Side-chain swaps in a nanobody against a bacterial epoxidase subunit

The starting design is a nanobody that lays its framework and CDR3 across a largely helical face of its target, subunit D of a putative bacterial 1,2-phenylacetyl-CoA epoxidase. All structures and binding outcomes here are computed predictions, not measurements.

Target: MNQKHDESDQDPAASSKLTREDMLDVLRNVIDPDLQMNIVDLGLVYEVEHLDDGRVAVKMTLTTPHCPYGPALIAEVKAMLMMVRGVAGVQVDLVWDPPWGTDRLTEEGRLALGLDI

Starting nanobody: QVQLVESGGSLVQPGGSLRLSCAASGRTSDIRYYGWFRQAPGKEREFVAAIHIPDGSINYADSAKGRFTLSRDNTKNTVYLQMNSLKPDDTAVYYCAALVLIRSGGLKIYLFYWGQGTQVTVSS

Predicted starting complex, target first:
């Protein structure tokens, strides 16, 4: 229970770390161009943590190892998180274990795709 | 429903200064952040600076610290980027961005809006 409740659901304070949900909410703006869906609902973001030194560490994957859009997606993740107050830097680790599959879609992602894939 | 229009990009010599402006229109009351980003030729877009509207705190990229100053005019829904001591490496298209927070029925939705960009060229 790390959320402040005095002023209801406000933006993160400058002196506190961002919650996982705040960071994921920002990252829902990053769209995978192949599937036309945000990377959070695709299940591409494995870990996100706001560190004590102010850096945000992201562990993420891609839908395929051959995705030509990988560098652009990583750059967009870095850029969007840097916009949020309290973020001093962003490091993104691209990982392949565990491999991504459609079992990683969120409920929202599965509904939006409506696909057998 | 937020539109952002940048202006002020120009050709300047190294060591020079420029002031960029970003005017917001539409549903501006939901804007929580204004930011500046840039994209140099052959590179990916990168963060430059952002302001958190509720408390006025400002975040700068390392490349901008000490040289660039973000400010705003709340009465005109306009943010500025004062760029001093410009270097050739600052050559890029500069984009204004807004991050909007919408709360509806218990949902929290963050939306990014982008301007068209304004060209800054630093060359001798």
């Amino acid at each position: 229970m790390n959320q402040k409740h005095d002023e209801s659901d406000q933006d993160p304070a400058a002196s506190s770390k961002l919650t996982r949900e705040d960071m994921l909410d920002v990252l829902r703006n990053v769209i995978d161009p192949d599937l036309q869906m945000n990377i959070v609902d695709l299940g591409l973001v494995y870990e996100v943590e706001h560190l004590d030194d102010g850096r945000v560490a992201v562990k993420m994957t891609l839908t395929t190892p051959h995705c030509p859009y990988g560098p652009a997606l990583i750059a967009e993740v870095k850029a969007m998180l840097m916009m949020v107050r309290g973020v001093a830097g962003v490091q993104v680790d691209l990982v392949w274990d565990p491999p991504w599959g459609t079992d990683r879609l969120t409920e929202e992602g599965r509904l939006a795709l409506g696909l057998d894939i | 429903q937020v539109q952002l229009v940048e202006s002020g990009g120009s050709l300047v010599q190294p060591g020079g200064s420029l002031r960029l402006s970003c005017a917001a229109s539409g549903r501006t009351s939901d804007i929580r952040y204004y930011g500046w980003f840039r994209q140099a030729p052959g590179k990916e877009r990168e963060f430059v600076a952002a302001i958190h509207i509720p408390d006025g705190s400002i975040n700068y990229a390392d490349s901008a610290k000490g040289r660039f100053t973000l400010s705003r005019d709340n009465t005109k829904n306009t943010v500025y980027l004062q760029m001093n001591s410009l270097k050739p490496d600052d050559t890029a298209v500069y984009y204004c961005a807004a991050l909007v927070l919408i709360r509806s029925g218990g949902l929290k939705i963050y939306l990014f809006y982008w301007g068209q960009g304004t060209q800054v060229t630093v060359s001798s």

Numbering runs sequentially along each chain, without an antibody scheme. Binder F37, F47, A50, L99 and F112 gather around target M83. Binder Y33 and H52 lie against target R85 in the adjoining loop, and binder D55 forms a salt bridge with it. CDR3 also reaches target D22, D25, V26 and N29. Each design below makes swaps in the template, the best nanobody so far, and is compared with it.

Q: Is the design with Y33→W and S57→T a predicted gain, loss or neutral change for binding?

A: A large loss, and the template stays. Binder Y33 rests on target M83, V84 and R85, while binder S57 only grazes R85. The variant cannot be placed reliably, leaving no new contacts to explain which swap matters.

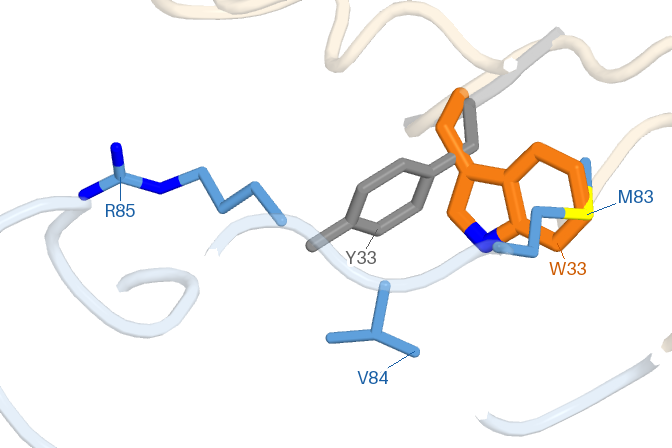
Y33→W overlaid on the template's pose near target M83, V84 and R85, with the old side chain gray, the new one orange and target residues blue. Dashes in these pictures mark polar contacts in a single prediction; only those that persist from model to model count as bonds in the text.

Q: Do H52→Y and L111→I do anything to predicted binding?

A: Yes, they strengthen it, and both enter the template. Tyrosine in CDR2 lies against target R85 as histidine did, and position 111 still only brushes target N29. Binder F112 adds contact with target V26. A larger ring may suit arginine's flat charged group, but neither swap can be credited separately.

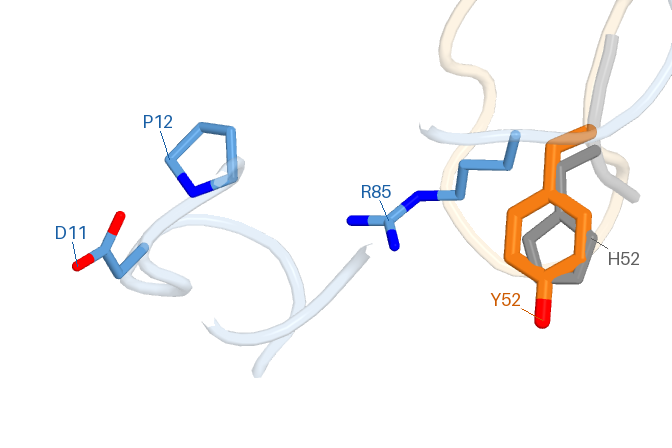
H52→Y with target D11, P12 and R85.

Q: Could you tell me whether A50→W with F112→L is likely to hurt the interaction?

A: Yes, it likely hurts badly, so neither is kept. Tryptophan retains alanine's contact with target M83, reaches R85 and hydrogen-bonds to the M82 backbone. Leucine touches target A79 and M80, but loses phenylalanine's contacts with V26, N29 and M83. The nanobody shifts, breaking the salt bridge from binder R45 to target E76. Crowding by tryptophan is one possible cause.

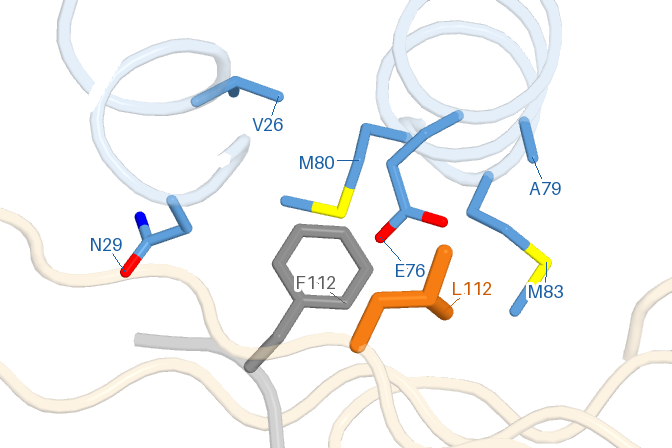
F112→L with target V26, N29, E76, A79, M80 and M83.

Q: Would P54→N and D55→G loosen the binder's modelled grip?

A: No, it should hold about steady, and the template is unchanged. Asparagine skims target R85, where proline made no lasting contact. Glycine gives up the salt bridge to R85, while binder S57 settles against that arginine. The bridge appears dispensable in this pairing.

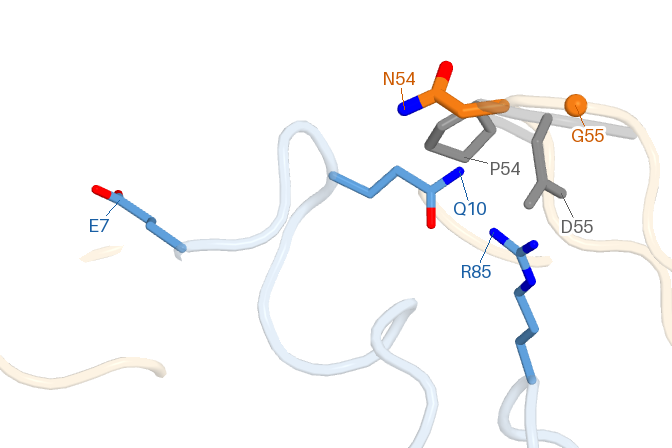
D55→G and P54→N with target E7, Q10 and R85.

Q: For predicted binding, is F112→A a gain, a loss or neutral?

A: A gain, and it joins the template. Alanine gives up the ring's contacts with target V26, M80 and M83, but still touches N29 and keeps the backbone hydrogen bond to it. Binder N59 gains a hydrogen bond to the target's V84 backbone. Perhaps a small side chain lets the surfaces settle together more easily.

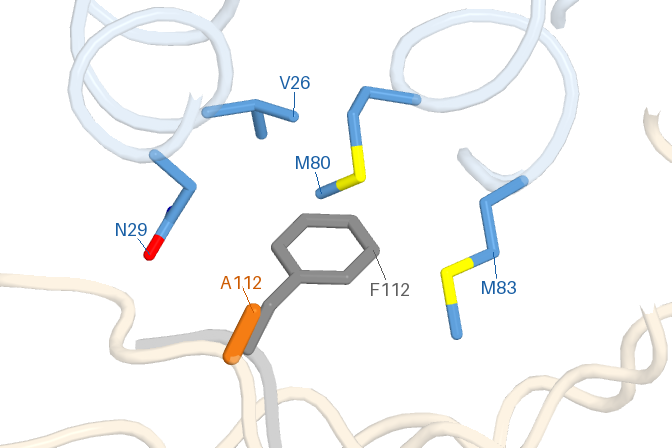
F112→A with target V26, N29, M80 and M83.

Q: Do Y34→M and I109→R change modelled binding at all?

A: Yes, they improve it, and both carry forward. Position 34 remains marginal to target M83. Isoleucine at 109 scarcely meets target D25, whereas arginine forms a salt bridge with it. Pairing opposite charges is the plausible explanation, although methionine may contribute too.

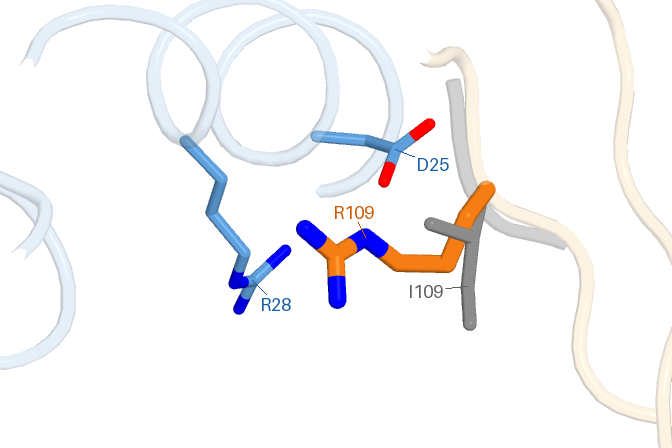
I109→R with target D25 and R28.

Q: Are D55→Y and R109→W likely to harm the interaction?

A: Yes, severely in the prediction, and both are dropped. Tyrosine trades the salt bridge with target R85 for contact with target D11 and P12. Tryptophan loses the bridge to target D25, and binder Y110 loses its backbone hydrogen bond there. Since an earlier design tolerates losing D55, the disruption around D25 is the stronger suspect.

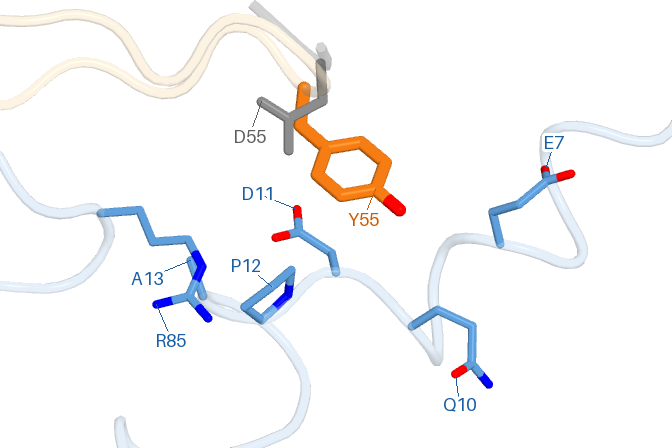
D55→Y with target E7, Q10, D11, P12, A13 and R85.

Q: Would I111→L weaken the predicted hold on the target?

A: No, it stays about level, and the template keeps isoleucine. Both side chains only brush target N29, so their different branching probably matters little.

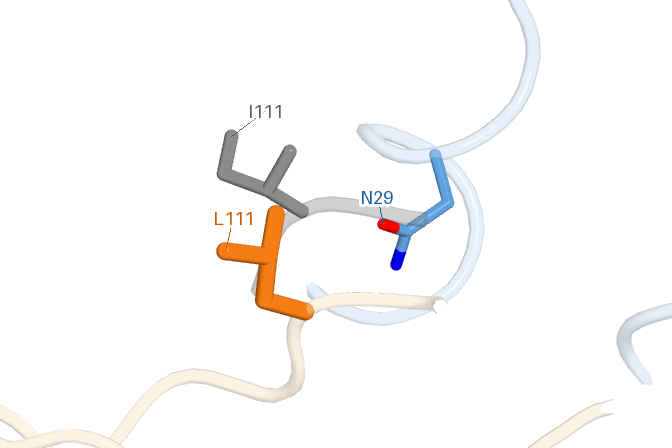
I111→L with target N29.

Q: How would you label Y33→F with A112→T for predicted binding: gain, loss or neutral?

A: A large loss, so the template stands. Phenylalanine keeps the contacts with target M83, V84 and R85 and adds A13, but lacks the hydroxyl for tyrosine's hydrogen bond to the R85 backbone. Threonine adds a hydrogen bond to target N29 and touches M80, while binder W114 loses M80. Either the missing hydroxyl or the added bulk could be responsible.

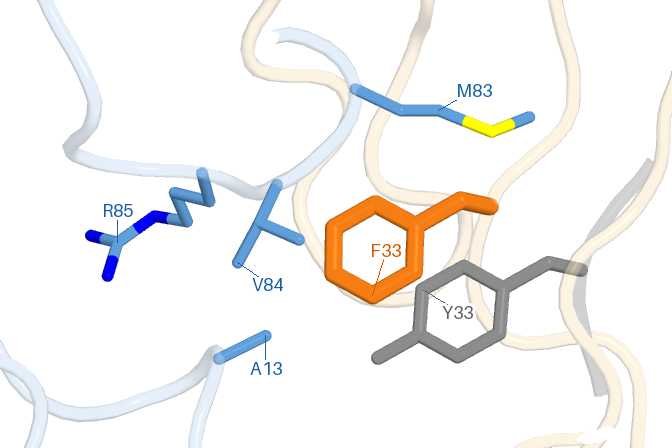
Y33→F with target A13, M83, V84 and R85.

Q: Do Y33→W and K108→S have any effect on computed binding?

A: Yes, they weaken it, and neither is retained. Tryptophan touches target A13, M83 and V84, but loses tyrosine's packing and hydrogen bond at R85. Serine, like lysine, hardly reaches target D25. The contacts therefore point toward position 33, without isolating it.

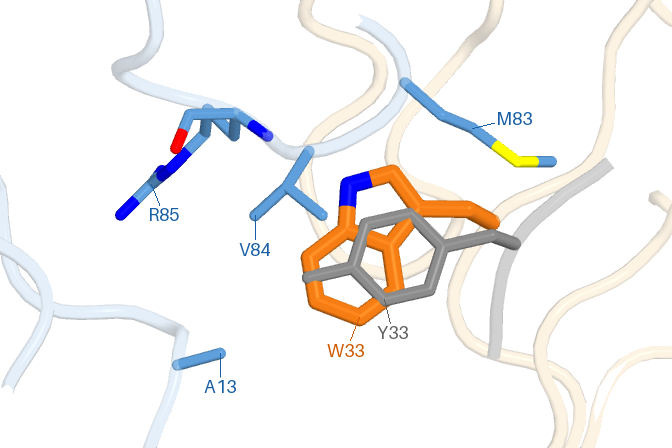
Y33→W with target A13, M83, V84 and R85.

Q: Can you say whether G35→D is likely to hurt the interaction?

A: It is predicted to hurt greatly, and glycine stays. Binder G35 sits just within reach of target M83, and with aspartate the complex has no dependable arrangement. A charged side chain probably fits poorly beside this nonpolar contact.

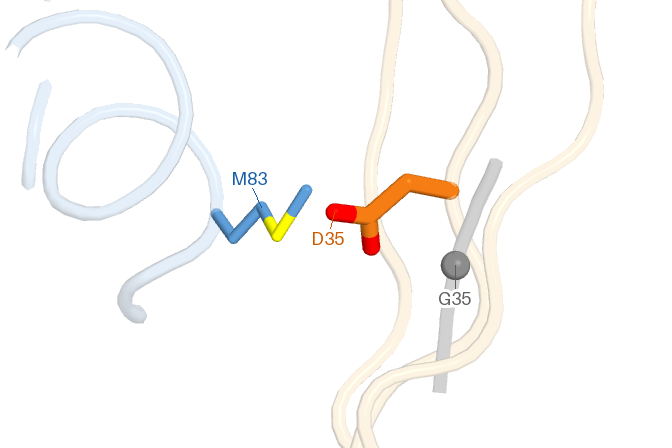
G35→D with target M83.

Q: Would K108→N hurt the binder's expected grip?

A: No, it should be much the same, and lysine remains. Both residues only skim target D25, suggesting that this template draws little from a positive charge at 108.

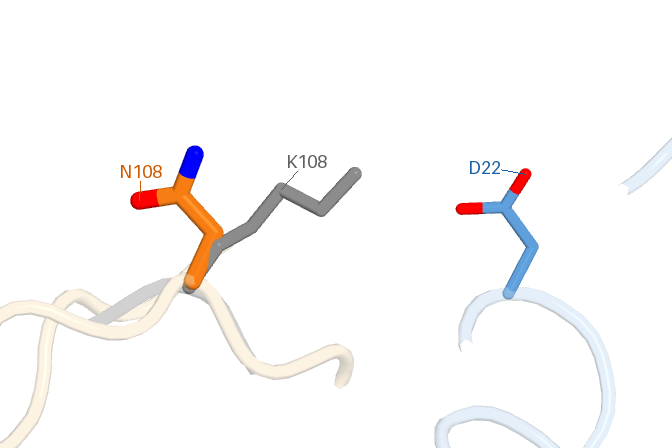
K108→N with target D22.

Q: Do Y33→K and I111→V amount to a predicted gain, a loss or no change?

A: A large loss, and both are discarded. The model finds no convincing placement. Position 111 has little contact to lose, whereas lysine removes the ring lying on target M83, V84 and R85 and puts a positive charge near that arginine. It seems the likelier cause.

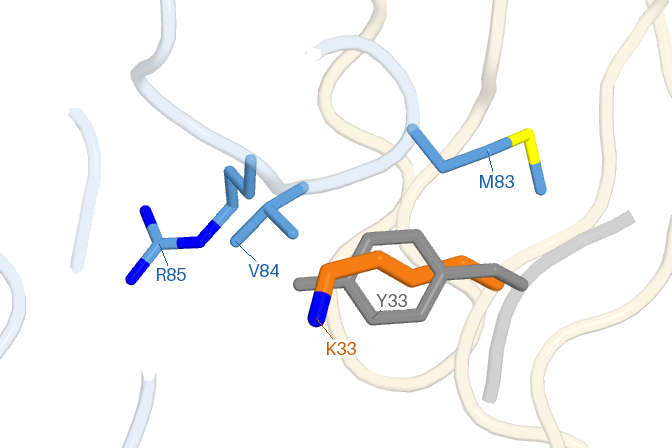
Y33→K with target M83, V84 and R85.

Q: Do Y33→D and R109→N make a difference to modelled binding?

A: Yes, they reduce it, leaving the template as it is. Aspartate touches only target M83, losing V84 and R85 despite a charge that complements arginine. Asparagine loses the salt bridge to target D25, and binder N59 loses its bond to the target's V84 backbone. Both ends of the interface give something up, so the cost cannot be apportioned.

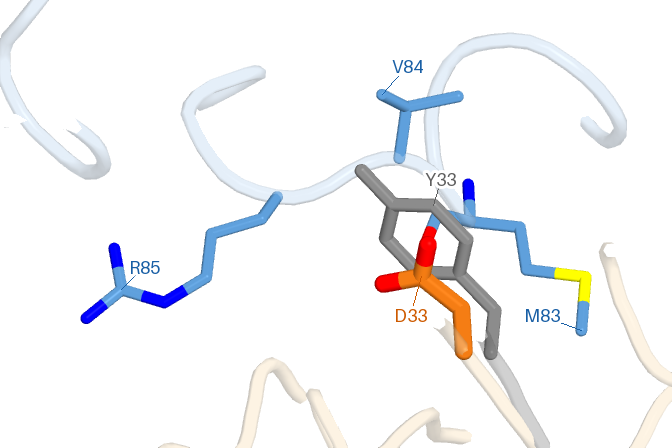
Y33→D with target M83, V84 and R85.

Q: Is the interaction likely to suffer with G35→N and Y52→M?

A: Yes, a steep predicted decline, and neither swap is kept. Asparagine adds bulk near target M83, and methionine replaces the ring against target R85. No reliable pose emerges to separate their effects, though the result resembles that of G35→D.

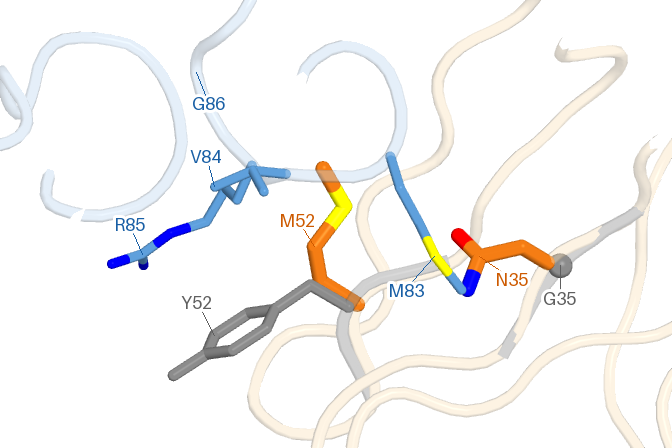
Y52→M and G35→N overlaid on the template's pose, with target M83, V84, R85 and G86.

Q: Would A97→R and L99→Y weaken the computed grip?

A: Yes, greatly, so the template holds. Alanine only grazes target M83, and leucine rests on it. Both replacements touch target M80 and M83, with arginine forming a salt bridge to E76 and tyrosine a hydrogen bond to the M80 backbone. Binder W114 loses M80, however. The new contacts do not explain the decline; large polar groups may overcrowd this nonpolar center.

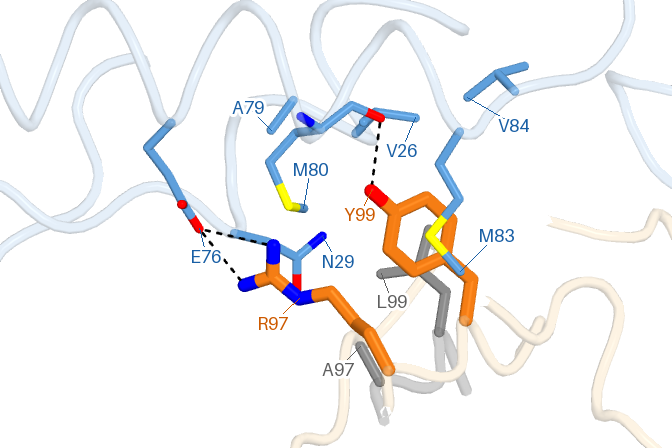
L99→Y and A97→R with target V26, N29, E76, A79, M80, M83 and V84.

Q: Is Y52→H a gain, a loss or neutral in predicted binding?

A: About neutral, and tyrosine stays. Histidine keeps the contact with target R85 and adds a hydrogen bond to target D11. Either ring appears to serve. Undoing H52→Y or L111→I singly thus changes little in this template, leaving their earlier joint gain unexplained.

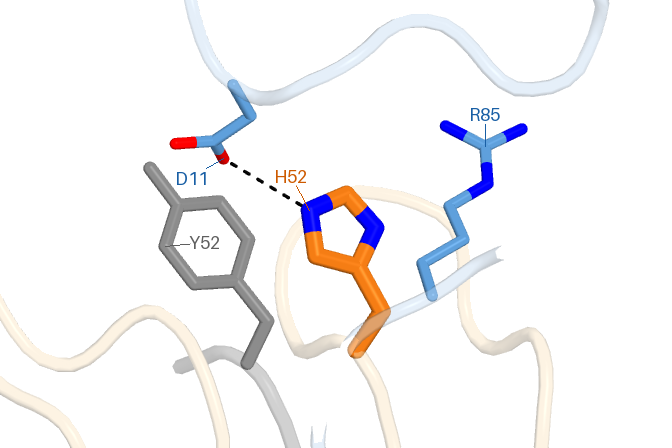
Y52→H with target D11 and R85.

Q: Does G35→F do anything to predicted binding?

A: Yes, it weakens it sharply, and glycine is kept. With a ring added near target M83, the nanobody has no trustworthy pose. Charged, polar and aromatic replacements all fare badly, suggesting a lack of room or a need for glycine's backbone flexibility.

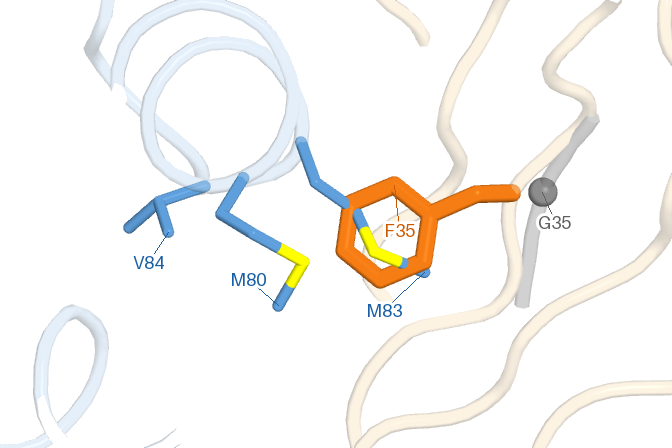
G35→F overlaid on the template's pose, with target M80, M83 and V84.

The best design overall carries Y34→M, H52→Y, I109→R, L111→I and F112→A. Its predicted binding is far better than the starting design's, and its interface is modelled with confidence.

Final nanobody: QVQLVESGGSLVQPGGSLRLSCAASGRTSDIRYMGWFRQAPGKEREFVAAIYIPDGSINYADSAKGRFTLSRDNTKNTVYLQMNSLKPDDTAVYYCAALVLIRSGGLKRYIAYWGQGTQVTVSS

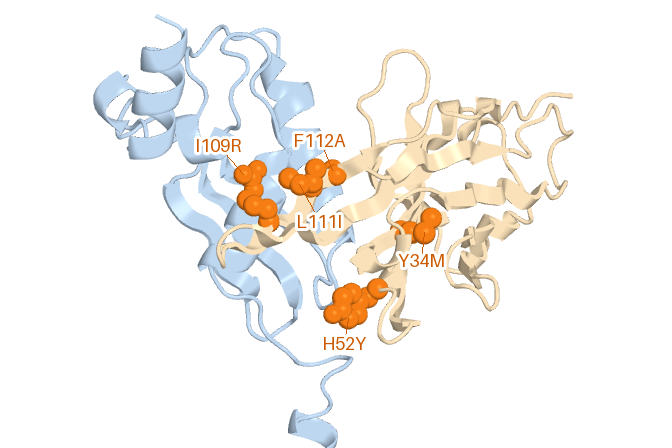
The final complex, with the target pale blue, the binder pale orange and side chains that differ from the start as orange spheres.

The predictions favor a nonpolar cradle for target A79, M80, M82 and M83, supplied by binder F37, F47, A50, L99 and W114. They favor glycine at binder 35 and alanine at 112, where the backbone bonds to target N29. Designs that add bulk at 35, at 50, or at 97 and 99 together all fare much worse.

At the target's R85 loop, the predictions favor binder Y33, with both its ring and its hydroxyl, although every replacement comes with a second swap. Tyrosine or histidine suits binder 52, and binder N59 bonds to the target backbone nearby. At the edges, the favored design pairs binder R109 with target D25 and binder R45 with target E76. Binder 54, 55, 108 and 111 tolerate some changes. Above all, the predictions argue against crowding the surface around target M83, even when doing so adds contacts.